User: The target is copper resistance protein C from Pseudomonas. Where does this antibody Fv sit on it?

Target: MLLKKALTTAALLGSLLAASSVFAHAHLKSQVPAADSTVSAPTELRLVFSEGVEATFTKVTINGVPAKKLATEGSDKKTLIVTPDAPLTAGEYKVEWHAVSVDTHKSEGAYSFKVGQ

Starting Fv: VH: EVQLQESGPSLVKPSQTLSLTCSVTGDSISSRSWSWIRKFPGNKLEYMGYIRSDGSNNYHPSLKSRISITRDTSKNQYYLQLNSVTTEDTATYYCASGSFKVWGAGTTVTVSS VL: DIVLTQSPATLSVTPGDSVSLSCRASQSIEFFVHWYQQKSHESPRLLIKYAALSLSGIPSRFSGSGSGTDFTLSINSVETEDFGMYFCQQISELPRTFGGGTKLEIK

Predicted starting complex, target first:
Amino acid sequence: MLLKKALTTAALLGSLLAASSVFAHAHLKSQVPAADSTVSAPTELRLVFSEGVEATFTKVTINGVPAKKLATEGSDKKTLIVTPDAPLTAGEYKVEWHAVSVDTHKSEGAYSFKVGQ
Amino acid sequence: EVQLQESGPSLVKPSQTLSLTCSVTGDSISSRSWSWIRKFPGNKLEYMGYIRSDGSNNYHPSLKSRISITRDTSKNQYYLQLNSVTTEDTATYYCASGSFKVWGAGTTVTVSS
Amino acid sequence: DIVLTQSPATLSVTPGDSVSLSCRASQSIEFFVHWYQQKSHESPRLLIKYAALSLSGIPSRFSGSGSGTDFTLSINSVETEDFGMYFCQQISELPRTFGGGTKLEIK
């Protein structure tokens, strides 16, 4: 009984220590369509960042093709609305992004999703 | 409208810790990052480091062993601590928003025995 | 660290003159440079962000240009209010660094 309580306490403390990771720059928190999902053809992508981003200086490509338009949504500028250059058809899509945060920091990343028929 | 104001001692003795406060009004300190910059005699500016919206920080490598930037979200303030100061730490200290659009008025700190 | 070299160190001019202030980076920083004005007993004032974008409320006589390693702040028809220090800052990487400044003074 005491050993089980001690192991539980150690696991919680270990979990708290492991959860203290730090990111230096804006990072992508979520996406619509979500990473690794299969969806109907979207007319826009929504990228939610941990910090506000500057659409003017941010770059997004979809299968290597630059987005037609980038704009931020909301006063915090954390959601980037991405308009594809052309309608998306069935297939796999790699989204690559290079962001500039409102606090002047650069970051980058990539993710993929699929469009089904 | 966002405003920043530095406060703290104007005179610190060598080997002591320099402690400064930046008071922020018009925005939550949790909404963005905040920086400390200093200007030495002779008009040389040095970026000292910043605290991010999540409370983590990044420091100039030359100061990393003796600098600490912290915050108190309930007071809407963030802080600079610089340990083991020497006369070379004599400067005007500024707080600024992470975008560098908004700066405090600055506070001059002299390190002298 | 990225070194920014500003020239000239001092620029003596008469009000009405047009001037250019140089900032050169030790490596490419693309367009990641800010320009500041600092007058005596004041804090720095951000004039130009990202090499060429003026902040709201900045007089149109101030403009920025350049990319890569060579950047210019131009002041078209200097006014008496413009005398003071001008600094460039790179925001391409950490630590952020500043140039040594150009003093704009009356001739």

Expert: The site centres on V100 to K106, where two strands flank a short loop, and also includes A24, E51, E54, F57 and K59. Target residues have no prefix, while H: and L: mark the antibody's heavy and light chains, each numbered sequentially. All structures and binding outcomes here are computer predictions, not measurements. Each round modifies the best design so far, called the baseline.

User: What does H:R52H do?

Expert: H:R52, in CDR-H2, lies against F23 and A24 and hydrogen-bonds to their backbone. The substitution is predicted to be beneficial and enters the baseline. Histidine keeps the A24 contacts, releases F23 and gains a hydrogen bond to E51, while L:I91 eases off T104. The compact ring probably fits better between A24 and E51.

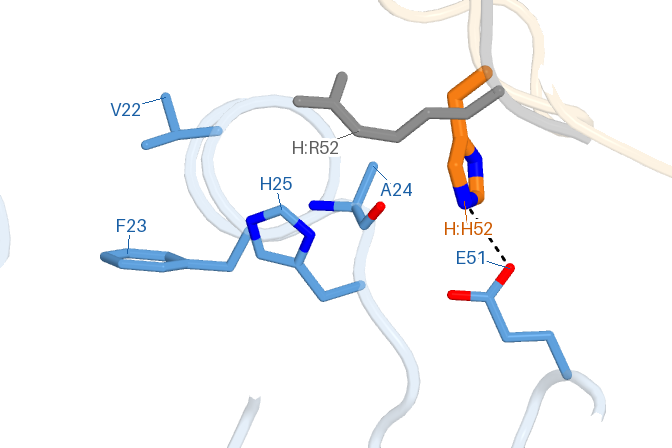
H:R52H near F23, A24 and E51, with the old side chain gray, the new one orange and target residues blue. Here and below, any dashes link polar atoms that lie close in one sampled model; the text follows the consensus of the predictions, so the two can differ.

User: And L:R96Y, in CDR-L3?

Expert: L:R96 hydrogen-bonds to H105 and to the backbone and side chain of T104. The variant is predicted to bind more weakly and is dropped. Tyrosine holds T104 but loses H105, which may explain the cost. H:H52 also loses its bond to A24.

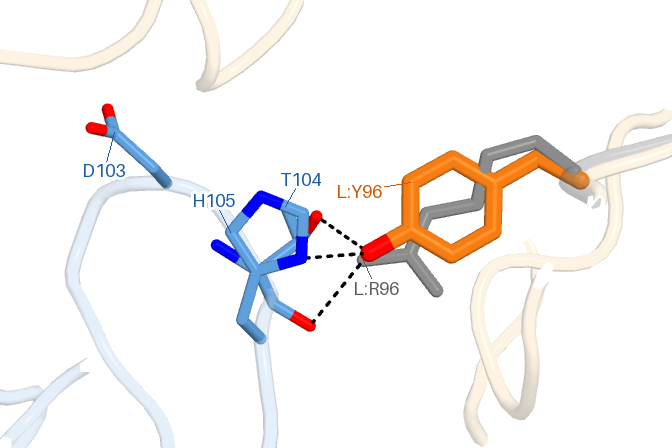
L:R96Y beside D103, T104 and H105.

User: What about L:S92D?

Expert: L:S92, in CDR-L3, makes backbone and side-chain hydrogen bonds with K106. Aspartate is predicted to be neutral, so serine stays. The backbone bond persists and a salt bridge to K106 forms, but the bond from H:H52 to A24 disappears. The cost of stripping water from the charges may offset their attraction.

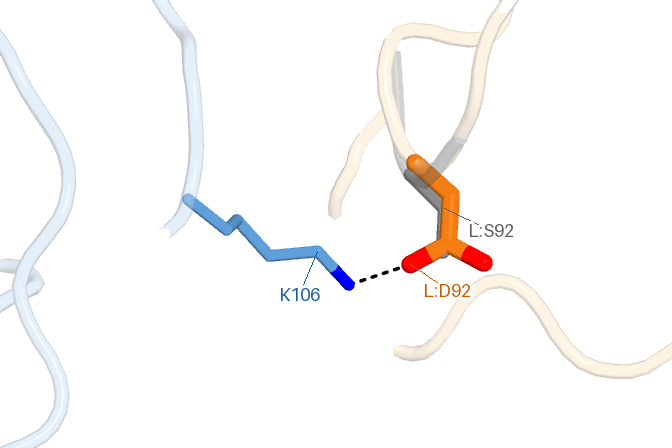
L:S92D next to K106.

User: How does H:Y50R+H:F100M+L:Y50S fare?

Expert: H:Y50 in CDR-H2 rests on H105, H:F100 in CDR-H3 grazes T104, and L:Y50 in CDR-L2 covers F57 and V100. The combination is predicted to be severely damaging and is discarded. No reliable binding arrangement emerges. Lost aromatic packing is a plausible cause, though no single substitution can be blamed.

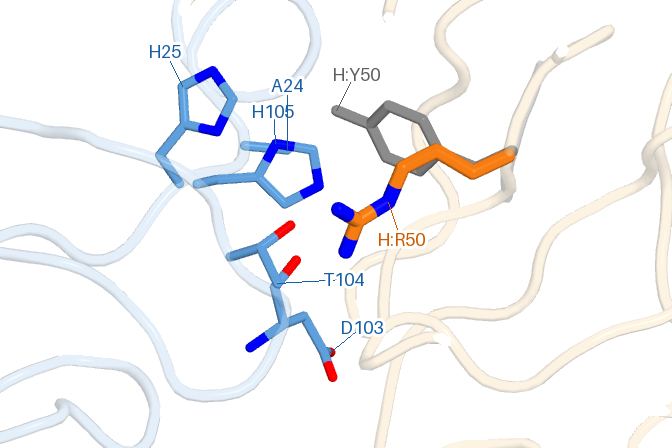
H:Y50R near A24, T104 and H105.

User: What happens with L:S92R?

Expert: This replaces the serine bonded to K106. The variant is predicted to bind far more weakly, so the baseline stands. The complex cannot be modelled with confidence, but a long, positive side chain would probably repel or crowd the lysine.

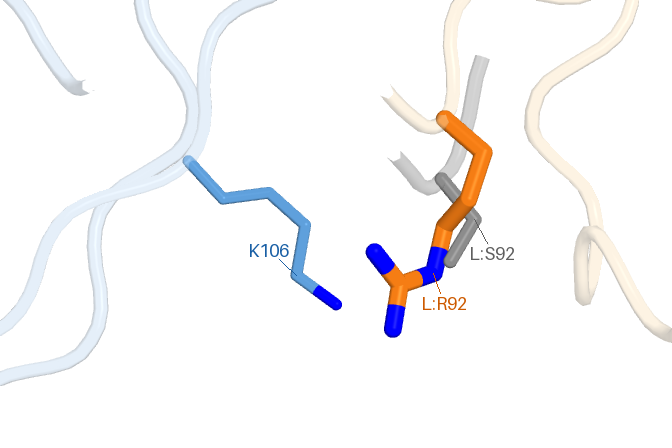
L:S92R alongside K106.

User: And L:Y50L?

Expert: The tyrosine lies across F57 and V100. Leucine is predicted to be strongly deleterious and is rejected. The antibody's placement becomes uncertain. This isolated substitution suggests that hydrophobicity alone is insufficient here, and that the patch favors tyrosine's broad, flat ring.

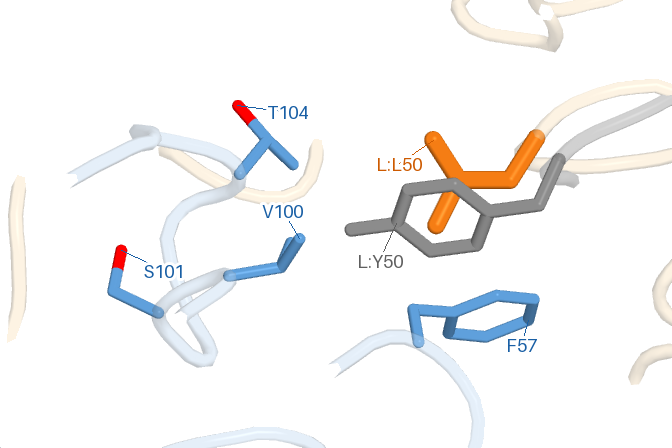
L:Y50L by F57 and V100.

User: What comes of H:H52Y+L:E30W+L:F32Q?

Expert: H:H52 contacts A24 and E51. In CDR-L1, L:E30 skims K106 and L:F32 sits against V100 and K106. Together the substitutions are predicted to be highly damaging, and none is kept. Without a dependable structure, added bulk and lost phenylalanine packing are only possible explanations.

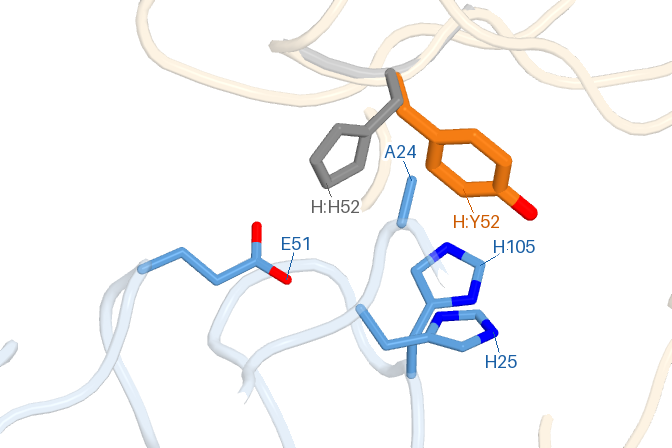
H:H52Y among A24, H25, E51 and H105.

User: How about H:R32K+L:Y50M+L:I91Y?

Expert: H:R32 in CDR-H1 brushes D103, L:Y50 covers F57 and V100, and L:I91 in CDR-L3 just reaches T104. This variant is predicted to bind much more weakly and is set aside. Its contacts are unresolved. Removing the L:Y50 ring again is suspect, but the other substitutions could contribute.

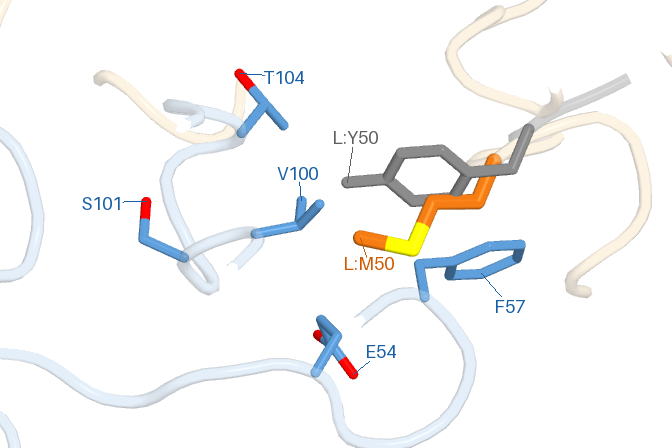
L:Y50M near E54, F57 and V100.

User: What does H:S56E+L:I91S+L:R96S do?

Expert: H:S56 in CDR-H2 lightly contacts A24, L:I91 grazes T104, and L:R96 bonds to T104 and H105. The set is predicted to be tolerated, without displacing the baseline. The antibody shifts: L:S96 makes no lasting contact, but L:S91 hydrogen-bonds to T104 and H105, and H:E56 meets F23. H:S33 trades D103 for E51, H:Y50 bonds to the A24 backbone, and L:E30 forms a salt bridge with K106. These gains may compensate for the missing arginine.

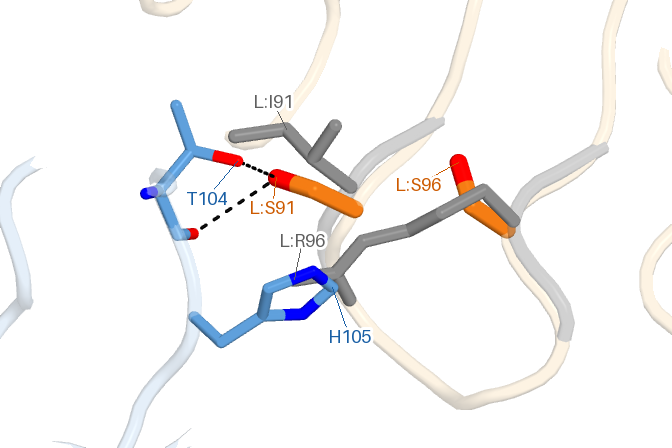
L:I91S+L:R96S beside T104 and H105.

User: And L:R96N alone?

Expert: This removes the same arginine from T104 and H105. It is predicted to be very deleterious, so arginine remains. No trustworthy arrangement results. Asparagine may be too short to reach those partners, with no accompanying substitution to compensate.

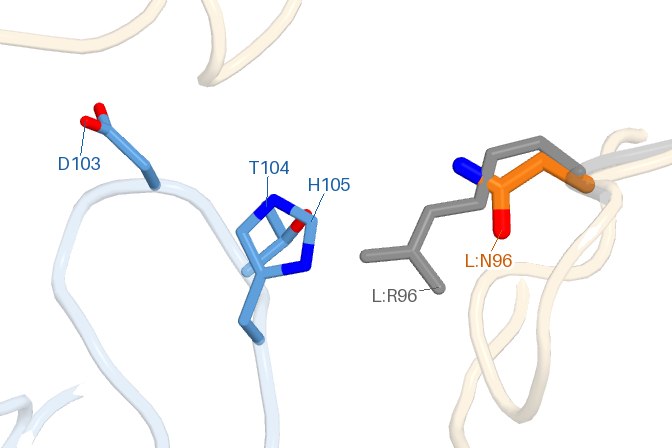
L:R96N with D103, T104 and H105.

User: What about L:S92H?

Expert: The serine's partner is still K106. Histidine is predicted to be neutral and is not adopted. It reproduces serine's hydrogen bonding, suggesting that this position accepts varied side chains able to receive a bond from lysine.

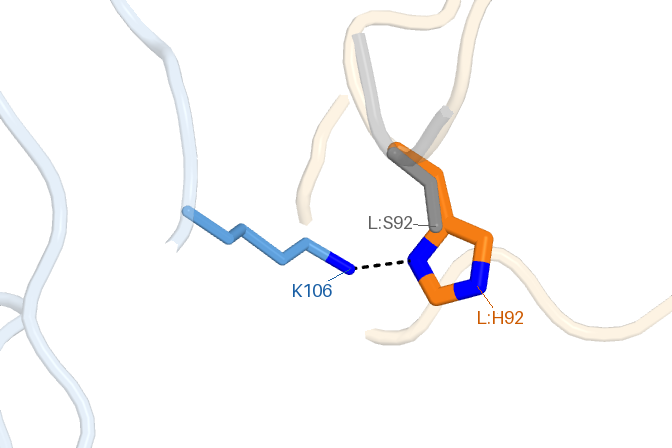
L:S92H beside K106.

User: How does L:K49R fare?

Expert: L:K49 is a framework residue with no persistent target contact. With arginine, the antibody is predicted to bind more tightly, and this becomes the baseline. L:R49 forms a salt bridge with E54, probably because its longer reach and broad charged tip engage a carboxylate that lysine misses.

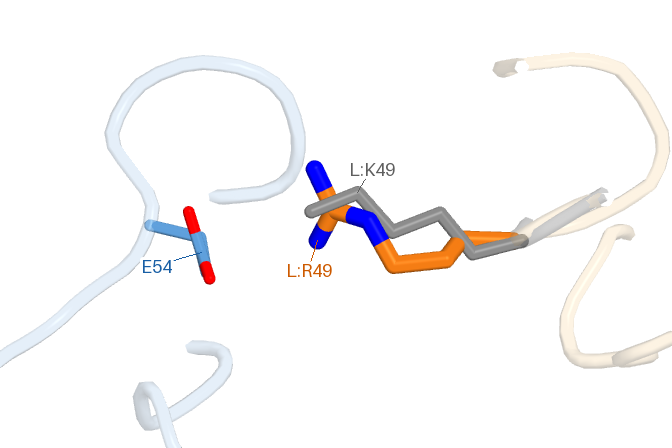
L:K49R next to E54.

User: What happens with H:S99T?

Expert: H:S99, in CDR-H3, makes glancing contact with V102, D103 and T104. Threonine is predicted to be severely damaging and is discarded. It presses against V102, while H:S33 in CDR-H1 loses its backbone hydrogen bond with D103. The extra methyl group may nudge this closely fitted target loop out of position.

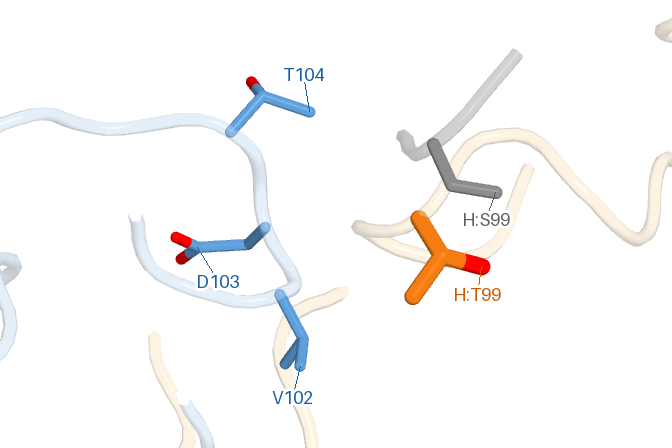
H:S99T by V102, D103 and T104.

User: And H:N57T+H:G98E+L:L53A?

Expert: H:N57 in CDR-H2 has no stable target partner, H:G98 in CDR-H3 skims D103 and T104, and L:L53 in CDR-L2 leans on F57. The combination is predicted to be advantageous and is carried forward. H:E98 packs against D103 and H105, makes a backbone hydrogen bond with T104 and also bonds to H105. H:T57 remains unengaged, and L:A53 still meets F57. The glutamate's contacts offer a plausible explanation, but this round does not separate the substitutions' effects.

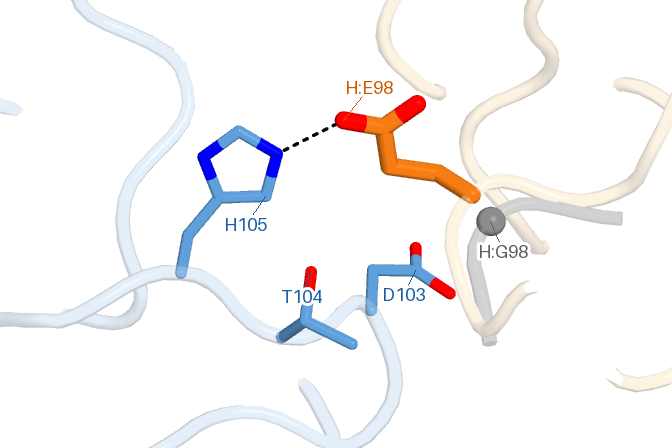
H:G98E among D103, T104 and H105.

User: What does L:R96Y do on this baseline?

Expert: L:R96 now bonds only to T104, through that residue's backbone and side chain. This time tyrosine is predicted to be tolerated, though arginine is retained. The ring rests against T104 without hydrogen bonding. With H:E98 now engaging H105, arginine may matter less, showing how a substitution's effect can depend on its surroundings.

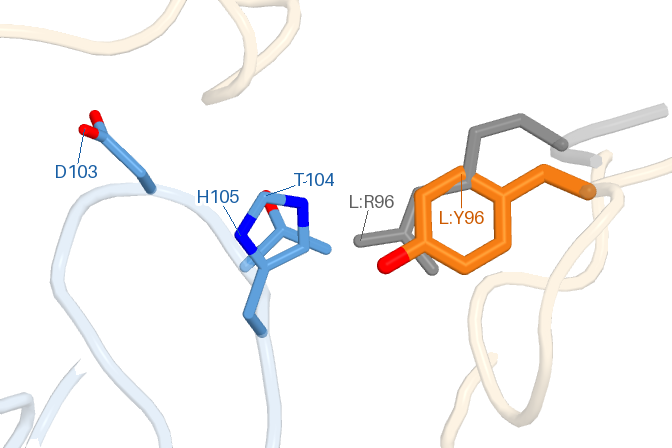
L:R96Y near D103, T104 and H105.

User: How about H:S53T+L:I91V+L:L94D?

Expert: H:S53 in CDR-H2 brushes E51, L:I91 grazes T104, and L:L94 in CDR-L3 lies against H105. The set is predicted to be neutral, leaving the baseline unchanged. H:T53 and L:V91 stay marginal, and L:D94 hardly reaches H105. L:R96 gains packing against H105 but loses its bond to the T104 backbone, so small gains and losses may cancel.

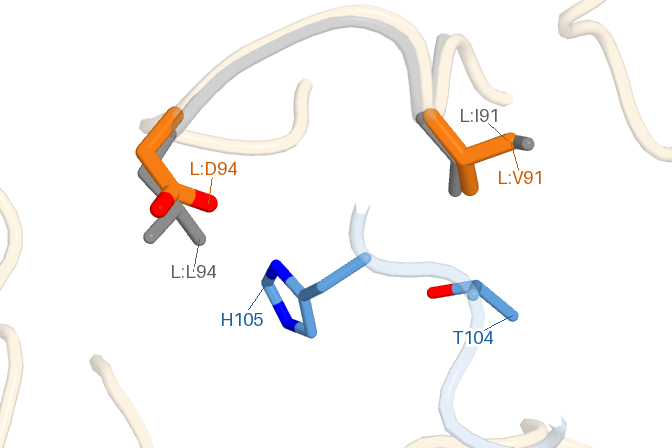
L:I91V+L:L94D beside T104 and H105.

User: Which design is best overall?

Expert: It carries H:R52H+H:N57T+H:G98E+L:K49R+L:L53A. It is predicted to bind far more tightly than the starting Fv, with a confidently modelled interface.

Its sequence: VH: EVQLQESGPSLVKPSQTLSLTCSVTGDSISSRSWSWIRKFPGNKLEYMGYIHSDGSTNYHPSLKSRISITRDTSKNQYYLQLNSVTTEDTATYYCASESFKVWGAGTTVTVSS VL: DIVLTQSPATLSVTPGDSVSLSCRASQSIEFFVHWYQQKSHESPRLLIRYAAASLSGIPSRFSGSGSGTDFTLSINSVETEDFGMYFCQQISELPRTFGGGTKLEIK

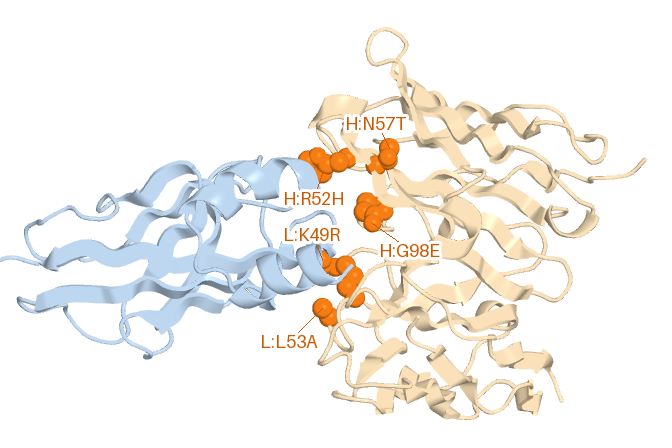
The whole final complex, with the target pale blue, the antibody pale orange and side chains that differ from the start as orange spheres.

User: What does this target want from a binder?

Expert: The predictions favor a hydrogen-bonding network around D103, T104 and H105, supplied by H:S33, H:E98 and L:R96, with H:Y50 and L:L94 packed against H105. Beside it, they favor aromatic cover for F57 and V100 from L:F31, L:F32 and L:Y50, with the clearest evidence for the tyrosine. At the edges, histidine at H:52 suits A24 and E51, arginine at L:49 pairs with E54, and a hydrogen-bond acceptor at L:92 suits K106.

They argue against arginine facing K106, replacing L:Y50 with a nonaromatic residue, and even the small added branch of threonine at H:99. Replacing L:R96 appears tolerable only when another residue hydrogen-bonds to T104 and H105.